Nanobody variants against the protein Q9LMT1

Our target is the protein with UniProt accession Q9LMT1.

The target sequence is: MLEKESDLTAMEKPNNKHAADSFSSEDLVSPVKKAKKSEEVSGGGEAVAAVGNREAEEDKPSFVSEEKKEFLVEADVAEDKGARHTMEDVWVVLPDASLDFPGTLRCAHFAIYDGHGGRLAAEFAKKHLHLNVLSAGLPRELLDVKVAKKAILEGFRKTDELLLQKSVSGGWQDGATAVCVWILDQKVFVANIGDAKAVLARSSTTNELGNHTEAGNPLKAIVLTREHKAIYPQERSRIQKSGGVISSNGRLQGRLEVSRAFGDRHFKKFGVSATPDIHAFELTERENFMILGCDGLWEVFGPSDAVGFVQKLLKEGLHVSTVSRRLVKEAVKERRCKDNCTAIVIVFKRV

The starting nanobody sequence is: QVQLVESGGGLVQAGGSLRLSCAASGSIESSYAMGWYRQAPGKQRELVAAIYSSGSTRYADSVKGRFTISRGNAKNTVYLQMNSLSVEDTAVYYCAAEVETEDEEVGFYYTEYYWGQGTQVTVSS

This is the structural model for those sequences.
Amino acid sequence: MLEKESDLTAMEKPNNKHAADSFSSEDLVSPVKKAKKSEEVSGGGEAVAAVGNREAEEDKPSFVSEEKKEFLVEADVAEDKGARHTMEDVWVVLPDASLDFPGTLRCAHFAIYDGHGGRLAAEFAKKHLHLNVLSAGLPRELLDVKVAKKAILEGFRKTDELLLQKSVSGGWQDGATAVCVWILDQKVFVANIGDAKAVLARSSTTNELGNHTEAGNPLKAIVLTREHKAIYPQERSRIQKSGGVISSNGRLQGRLEVSRAFGDRHFKKFGVSATPDIHAFELTERENFMILGCDGLWEVFGPSDAVGFVQKLLKEGLHVSTVSRRLVKEAVKERRCKDNCTAIVIVFKRV
Amino acid sequence: QVQLVESGGGLVQAGGSLRLSCAASGSIESSYAMGWYRQAPGKQRELVAAIYSSGSTRYADSVKGRFTISRGNAKNTVYLQMNSLSVEDTAVYYCAAEVETEDEEVGFYYTEYYWGQGTQVTVSS
Repeated sequence: MLEKESDLTAMEKPNNKHAADSFSSEDLVSPVKKAKKSEEVSGGGEAVAAVGNREAEEDKPSFVSEEKKEFLVEADVAEDKGARHTMEDVWVVLPDASLDFPGTLRCAHFAIYDGHGGRLAAEFAKKHLHLNVLSAGLPRELLDVKVAKKAILEGFRKTDELLLQKSVSGGWQDGATAVCVWILDQKVFVANIGDAKAVLARSSTTNELGNHTEAGNPLKAIVLTREHKAIYPQERSRIQKSGGVISSNGRLQGRLEVSRAFGDRHFKKFGVSATPDIHAFELTERENFMILGCDGLWEVFGPSDAVGFVQKLLKEGLHVSTVSRRLVKEAVKERRCKDNCTAIVIVFKRV
Repeated sequence: QVQLVESGGGLVQAGGSLRLSCAASGSIESSYAMGWYRQAPGKQRELVAAIYSSGSTRYADSVKGRFTISRGNAKNTVYLQMNSLSVEDTAVYYCAAEVETEDEEVGFYYTEYYWGQGTQVTVSS
């Protein structure tokens, strides 16, 4: 049974419905010169790290049972400073994220930390969050959704606690938003603080085949995260109860636009929280891929637009490493994104 | 449910100007993008201009410097100011919006594109 959805509804109200089939995001995203770039991305061998682990198992088809609805997870990241002088986005791509916590459950982890006021908080979160989540009891043998969500919640709390201690001693003013994914077996957990976003591309058909994107049907873009900004009602209420003031420009104390982040030590007393929204869902044949992005990506891509862009490239047979690079290149070069731009594309392939 | 209604199309002489207006019925507070597309006879529909929730704008190369997209303040309205029109701008212009919709069954939000019926712009020499 799926767990109680109270966390889901508070975390996110993801409602998406694709536009009619008469218009695809291909038309939104100008066609492209992808063919030329694919030759130059032969360096996609760096994504081989994931291949060297498990993809070799396809050389042994006798181990694959048709009764098991297992998914191969392939992912890669791309980043670009955009028009900024510095890069304050930090990312994690761990298709095998067990670290020193072995177990029978598959464990994968992906994250984008969007730093503000410097990259120190984002780098701290990259180094500590996943380990703190594992240490807090992320399941490694028997999947328990409630236990997993509790471990993620505690991991965020602990990471922020330690970061704030470090910030005091080091004089850090930095903060970072986060969008994080854990995949345990076939269950996906999405956690966020701030305004980075996770979007799921999902088939609309009831067809049980693994490749629901056959011909003609565009994928639905499901927004798995809710932004946390000071002006939004739930966030504003918490801030005001903590004595914070939201200025006419929509910023807490005139400075901070997001209402949840790691770090930002001077704003914690005014209701800035590192408590994430956490959502969990089961992988089925309908879930095709996810896109994680910092706010720079989403400044120039709507969710359906990005899903259509990625879907087109995957249908052309491009590897996920090329797809992620093309997505960020489109955002920065063609669409003139001004901010740091980071995207992770996570593809689910049924075995 | 969101409906988009375009207005402001018509016949204009080359060098002239038109201002297209698109009003959305229903709430678009959760819109991620709104924009204008056009389709000339025998051609594919193409993006003309888009404006994102961030305020960022995007234009087709063929209209940069001549067209300006803007959003109405508190209204669900998007405008396209078209200056220095030429015969090549003759097309049906469609308003589009990408809007967040709640899926009651799954408790998630997904996005949908909504399209207007189109408004004809004809530029005569």

Every structure and outcome here comes from a computed prediction of the interface, and none from a measurement.

Let us begin with V106->R, in the nanobody's CDR3 loop. The valine has no consistent contact with the target, and the mutation puts a long, positively charged side chain in its place. Predicted affinity is lower, so the starting design remains the parent, our name for the best design so far. The arginine variant cannot be placed on the target with confidence, which leaves us no reliable contacts to explain the loss.

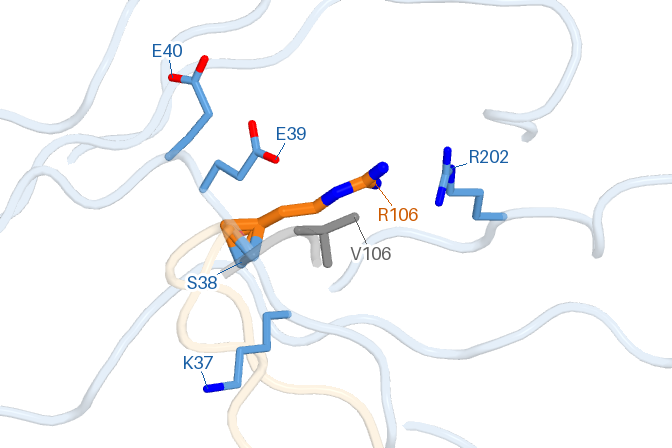
V106->R is shown near target K37, S38, E39, E40 and R202, with the old binder overlaid on the new pose, the old side chain gray, the new one orange and target residues blue. The close-ups each come from a single predicted structure, whose polar contacts are dashed; the text goes by what most predictions agree on, which may be fewer bonds.

The second trial changes the same unengaged valine with V106->T, which keeps the branched shape and exchanges a methyl group for a hydroxyl. Predicted affinity is much higher, and this variant becomes the parent. The threonine only grazes target F23, R202 and I222, while the nanobody as a whole sits differently. Such light contacts do not explain so large a gain. Perhaps a small polar residue favors a different arrangement of the loop.

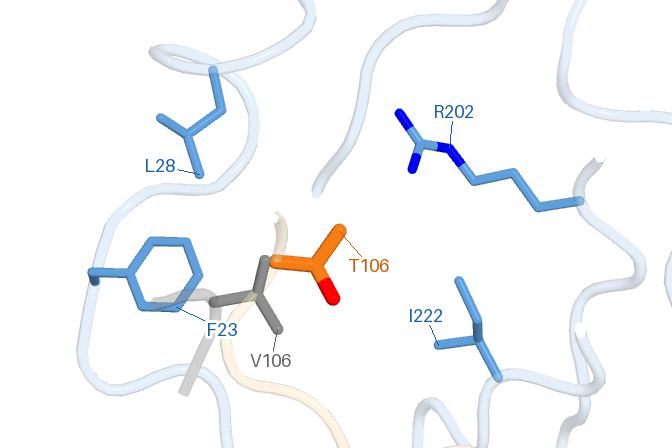
V106->T is shown with target F23, L28, R202 and I222.

With T106 in place, we move along CDR3 to Y109->M. The parent's tyrosine makes a backbone-to-backbone hydrogen bond with target V223. Predicted affinity is about the same, and we keep the tyrosine. Methionine preserves that bond, as we might expect of an interaction between main chains. The pose shifts, bringing binder T106 and F108 against target L8 and giving T106 a backbone hydrogen bond to target K13, but these additions bring no clear benefit.

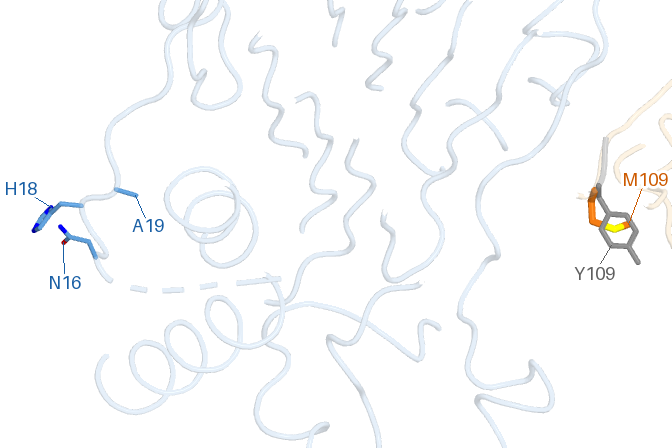
Y109->M is shown with target N16, H18 and A19.

Next comes Y109->N, which puts a short amide on the residue whose backbone pairs with target V223. This mutation is predicted to weaken binding. Yet the backbone bond survives, and the asparagine hydrogen bonds to target H18 and rests against H18 and F23. The shifted pose even adds contacts from CDR1 and CDR2. So more contacts need not mean a better design. One possible reading is that a small polar side chain pays too much for leaving water at this position.

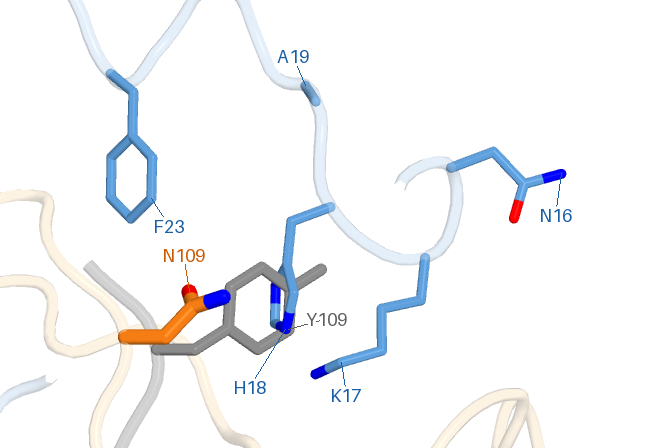
Y109->N is shown with target N16, K17, H18, A19 and F23.

What about Y109->F? We start again from the tyrosine, with its main-chain bond to target V223, and remove only the hydroxyl. Predicted affinity is essentially unchanged, and the parent stays. Phenylalanine keeps the bond and lies against target R226. As the pose shifts, binder R45 meets target H212 and binder E100 forms a salt bridge with target K13. We can infer that the hydroxyl contributes little.

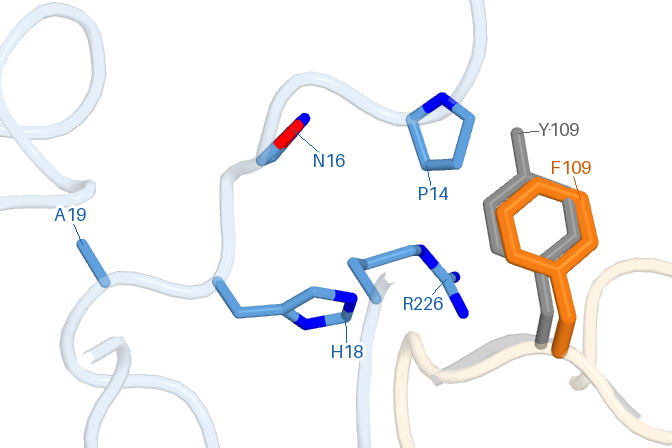
Y109->F is shown with target P14, N16, H18, A19 and R226.

Now take Y109->W, which gives the same backbone partner of target V223 a larger, double ring. This is predicted to strengthen binding, so W109 joins T106 in the parent. Tryptophan retains the backbone bond and presses against both V223 and R226 of the target, while a shift brings binder T106 against target R202. A broad indole suits the flat, charged end of an arginine and can also cover a neighboring valine. That extra reach may be what distinguishes it from phenylalanine, which also meets R226.

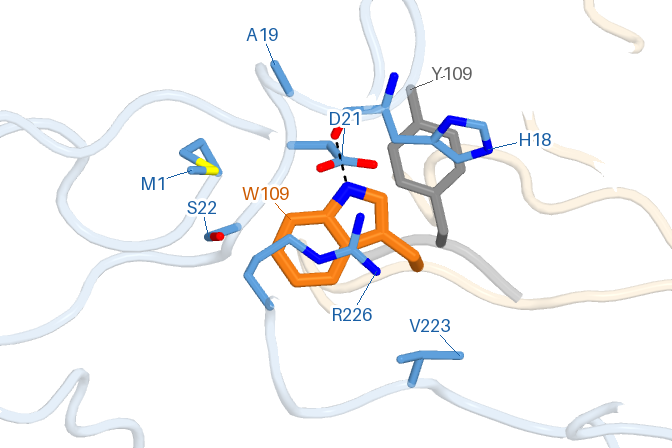
Y109->W is shown with target residues including H18, A19, V223 and R226.

We turn to E98->T, near the start of CDR3. The glutamate lies against target G302 and S304, and hydrogen bonds to both the backbone and the side chain of S304. The mutation is expected to hurt badly, and E98 stays. No trustworthy pose emerges for the threonine variant, so we must reason from the parent. Threonine is shorter and uncharged, and probably cannot reproduce the carboxylate's hydrogen bonds at the start of this target helix.

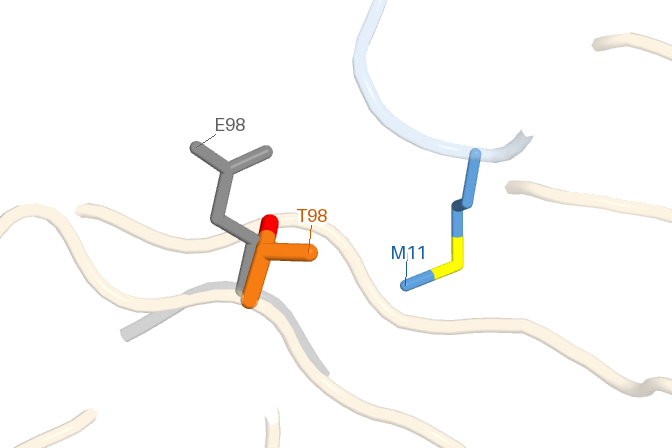
E98->T is shown with target M11, with the old binder overlaid on the new pose.

Over in CDR2, the next trial is S54->N. The serine touches target E299 and hydrogen bonds to its backbone. Predicted affinity is lower with asparagine, and the parent is retained. The new residue still touches E299, but its hydrogen bond now goes to the side chain. The pose also shifts, adding CDR3 contacts with target V48, V51 and G52. Trading a backbone partner for a flexible carboxylate may be a poor exchange, though the shift makes the cause uncertain.

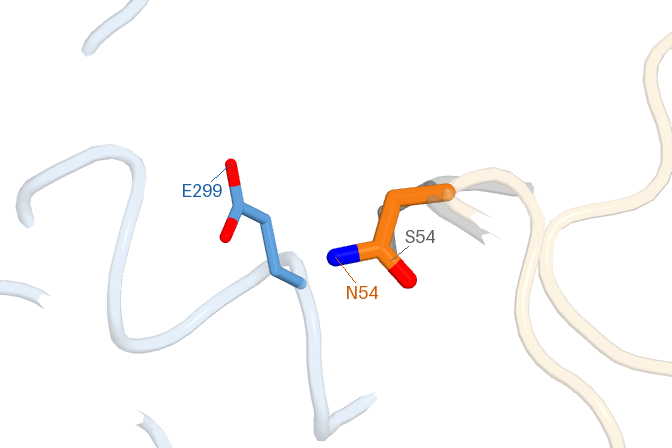
S54->N is shown with target E299.

We return to CDR3 for W109->H. The parent's tryptophan covers target V223 and R226 and shares a backbone bond with V223. Histidine is predicted to weaken binding, so tryptophan stays. The backbone bond persists, but the smaller ring gives up that packing and touches target L2. Although CDR1 gains contacts in the shifted pose, binder E98 loses a hydrogen bond to target S304, E100 loses its salt bridge to target R226, and T106 leaves target R202. This suggests that the large ring helps seat the rest of the loop.

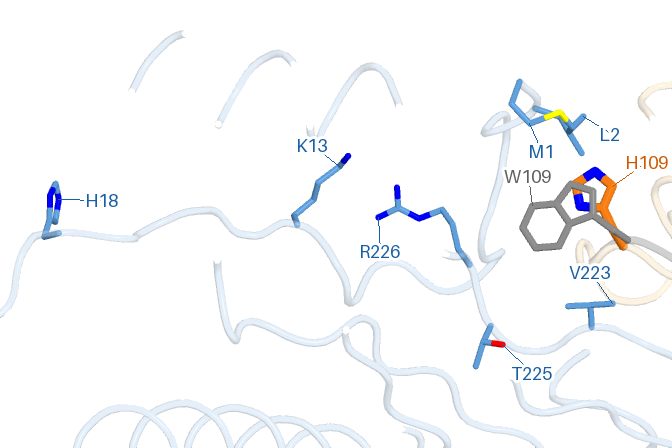
W109->H is shown with target residues including L2, H18, V223 and R226.

Two positions earlier, G107->Q adds a side chain to a glycine that has no lasting contact with the target. This mutation is expected to hurt, and it is not carried forward. The glutamine hydrogen bonds to the backbones of target K17 and H18 and leans on K17, but the nanobody adopts a different pose. Glycine allows backbone shapes that other residues find difficult, and that freedom may matter more here than the added bonds.

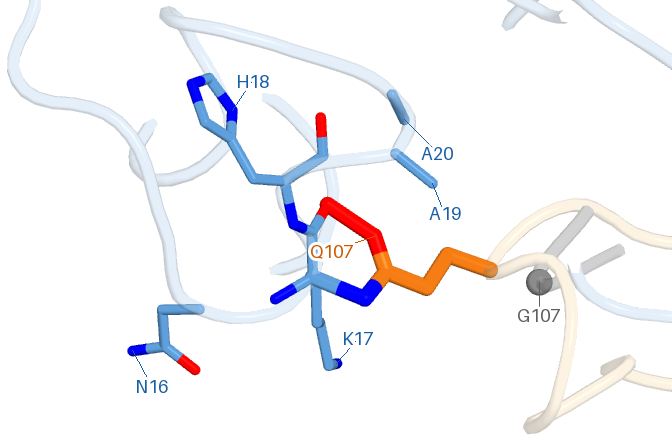
G107->Q is shown with target N16 through A20, with the old binder overlaid on the new pose.

Back in CDR2, S54->K replaces the serine that touches target E299 and bonds to its backbone with a long, positive side chain. Predicted affinity is higher, and the parent now carries K54, T106 and W109. The local contacts do not explain this, since the lysine gives up the E299 interactions and sits near another positive residue, target K229. However, the pose shifts and binder R58 gains a salt bridge with target E330, so the benefit may be indirect. We also learn that the serine's bond to the backbone is dispensable, and its loss alone cannot account for the asparagine result.

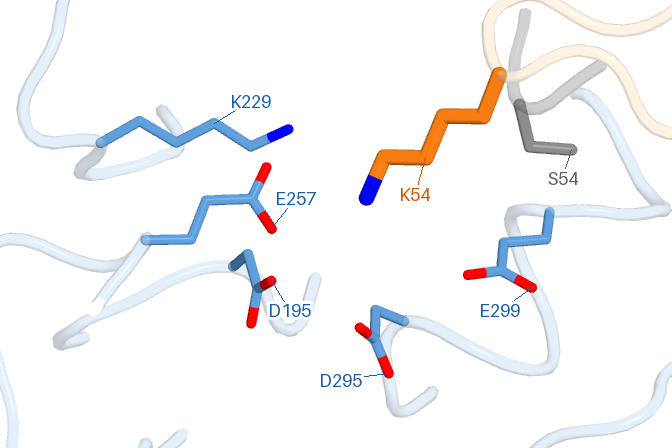
S54->K is shown with target D195, K229, E257, D295 and E299.

Now consider S30->L in CDR1, where the serine only brushes target K17. Predicted affinity hardly moves, and we keep serine. Leucine makes just a glancing contact with target G44. In the shifted pose, binder E102 gains hydrogen bonds to target S38, while binder Y113 loses contact with target S304. The added hydrophobic bulk apparently finds no pocket to fill.

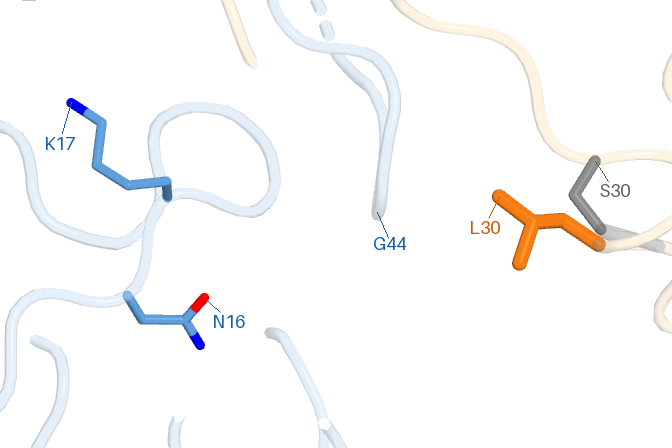
S30->L is shown with target N16, K17 and G44.

At the same position, S30->H puts a polar ring in place of the serine that skims target K17. The prediction is for similar affinity, so the parent is unchanged. Histidine finds no regular partner, and a new salt bridge between binder K54 and target D195 in the shifted pose brings no evident advantage. Together with leucine, this suggests that position 30 lies at a tolerant edge of the interface.

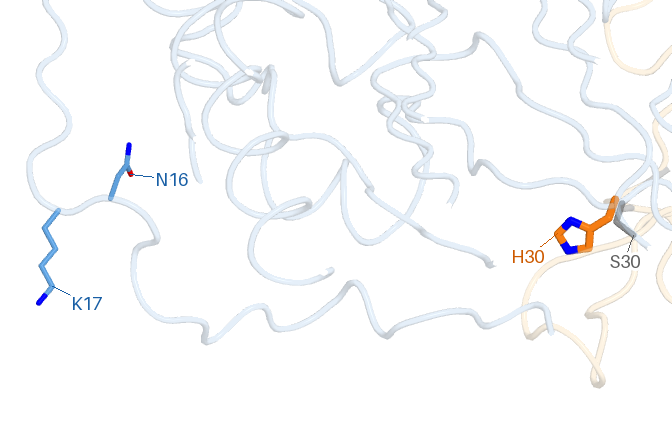
S30->H is shown with target N16 and K17.

With R58->E, we reverse a charge in CDR2. The arginine forms a salt bridge with target E330, but also lies against the similarly charged target R335. Predicted affinity is much lower, and the mutation is dropped. In a different pose, the glutamate makes salt bridges with target K33 and R335, while sitting close to the negative E330. Each charge therefore meets both attraction and repulsion. The likely lesson is that the arginine's pairing with E330 supports the parent's pose, and the new bridges do not make up for it.

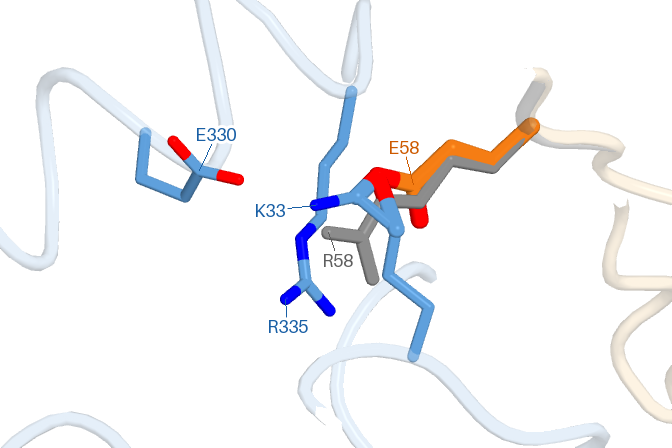
R58->E is shown with target K33, E330 and R335, with the old binder overlaid on the new pose.

The best design overall thus carries S54->K, V106->T and Y109->W. Its predicted affinity is much higher than that of the start, and its interface is modelled with confidence.

Its sequence is: QVQLVESGGGLVQAGGSLRLSCAASGSIESSYAMGWYRQAPGKQRELVAAIYSKGSTRYADSVKGRFTISRGNAKNTVYLQMNSLSVEDTAVYYCAAEVETEDEETGFWYTEYYWGQGTQVTVSS

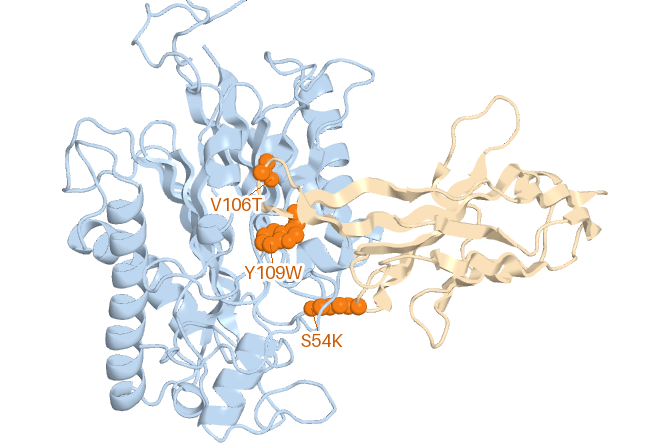
The whole final complex is shown with the target pale blue, the binder pale orange and the side chains that differ from the start as orange spheres.

So what does this target want from a binder? The predictions favor a CDR3 that pairs with a target strand, through backbone bonds from binder W109 to target V223 and from binder T111 to target A221. Aromatic side chains surround that pairing. Binder F108 covers target I222, L224 and H279, and binder Y110 covers target K220 and I222. At 109, tryptophan is the best residue tried, reaching target H18, A20, V223 and R226.

The predictions also favor glutamate at binder position 98, which joins T111 in hydrogen bonding to target S304, while binder Y32, Y52 and Y113 lie along the target stretch from E299 to S304. In the final model, acidic CDR3 residues meet basic target ones: E100 pairs with R226, D103 with K220, and E105 with R202 and R286, although no trial changes these residues. In CDR2, the preferred side chains are positive, with lysine at 54 and arginine at 58 facing target E330.

Finally, the predictions favor a small threonine at binder position 106 and glycine at 107, and show no preference among the residues tried at 30. They argue against arginine at 106, glutamine at 107, smaller polar residues at 109 and asparagine at 54, and most strongly against shortening E98 to threonine or reversing the charge of R58.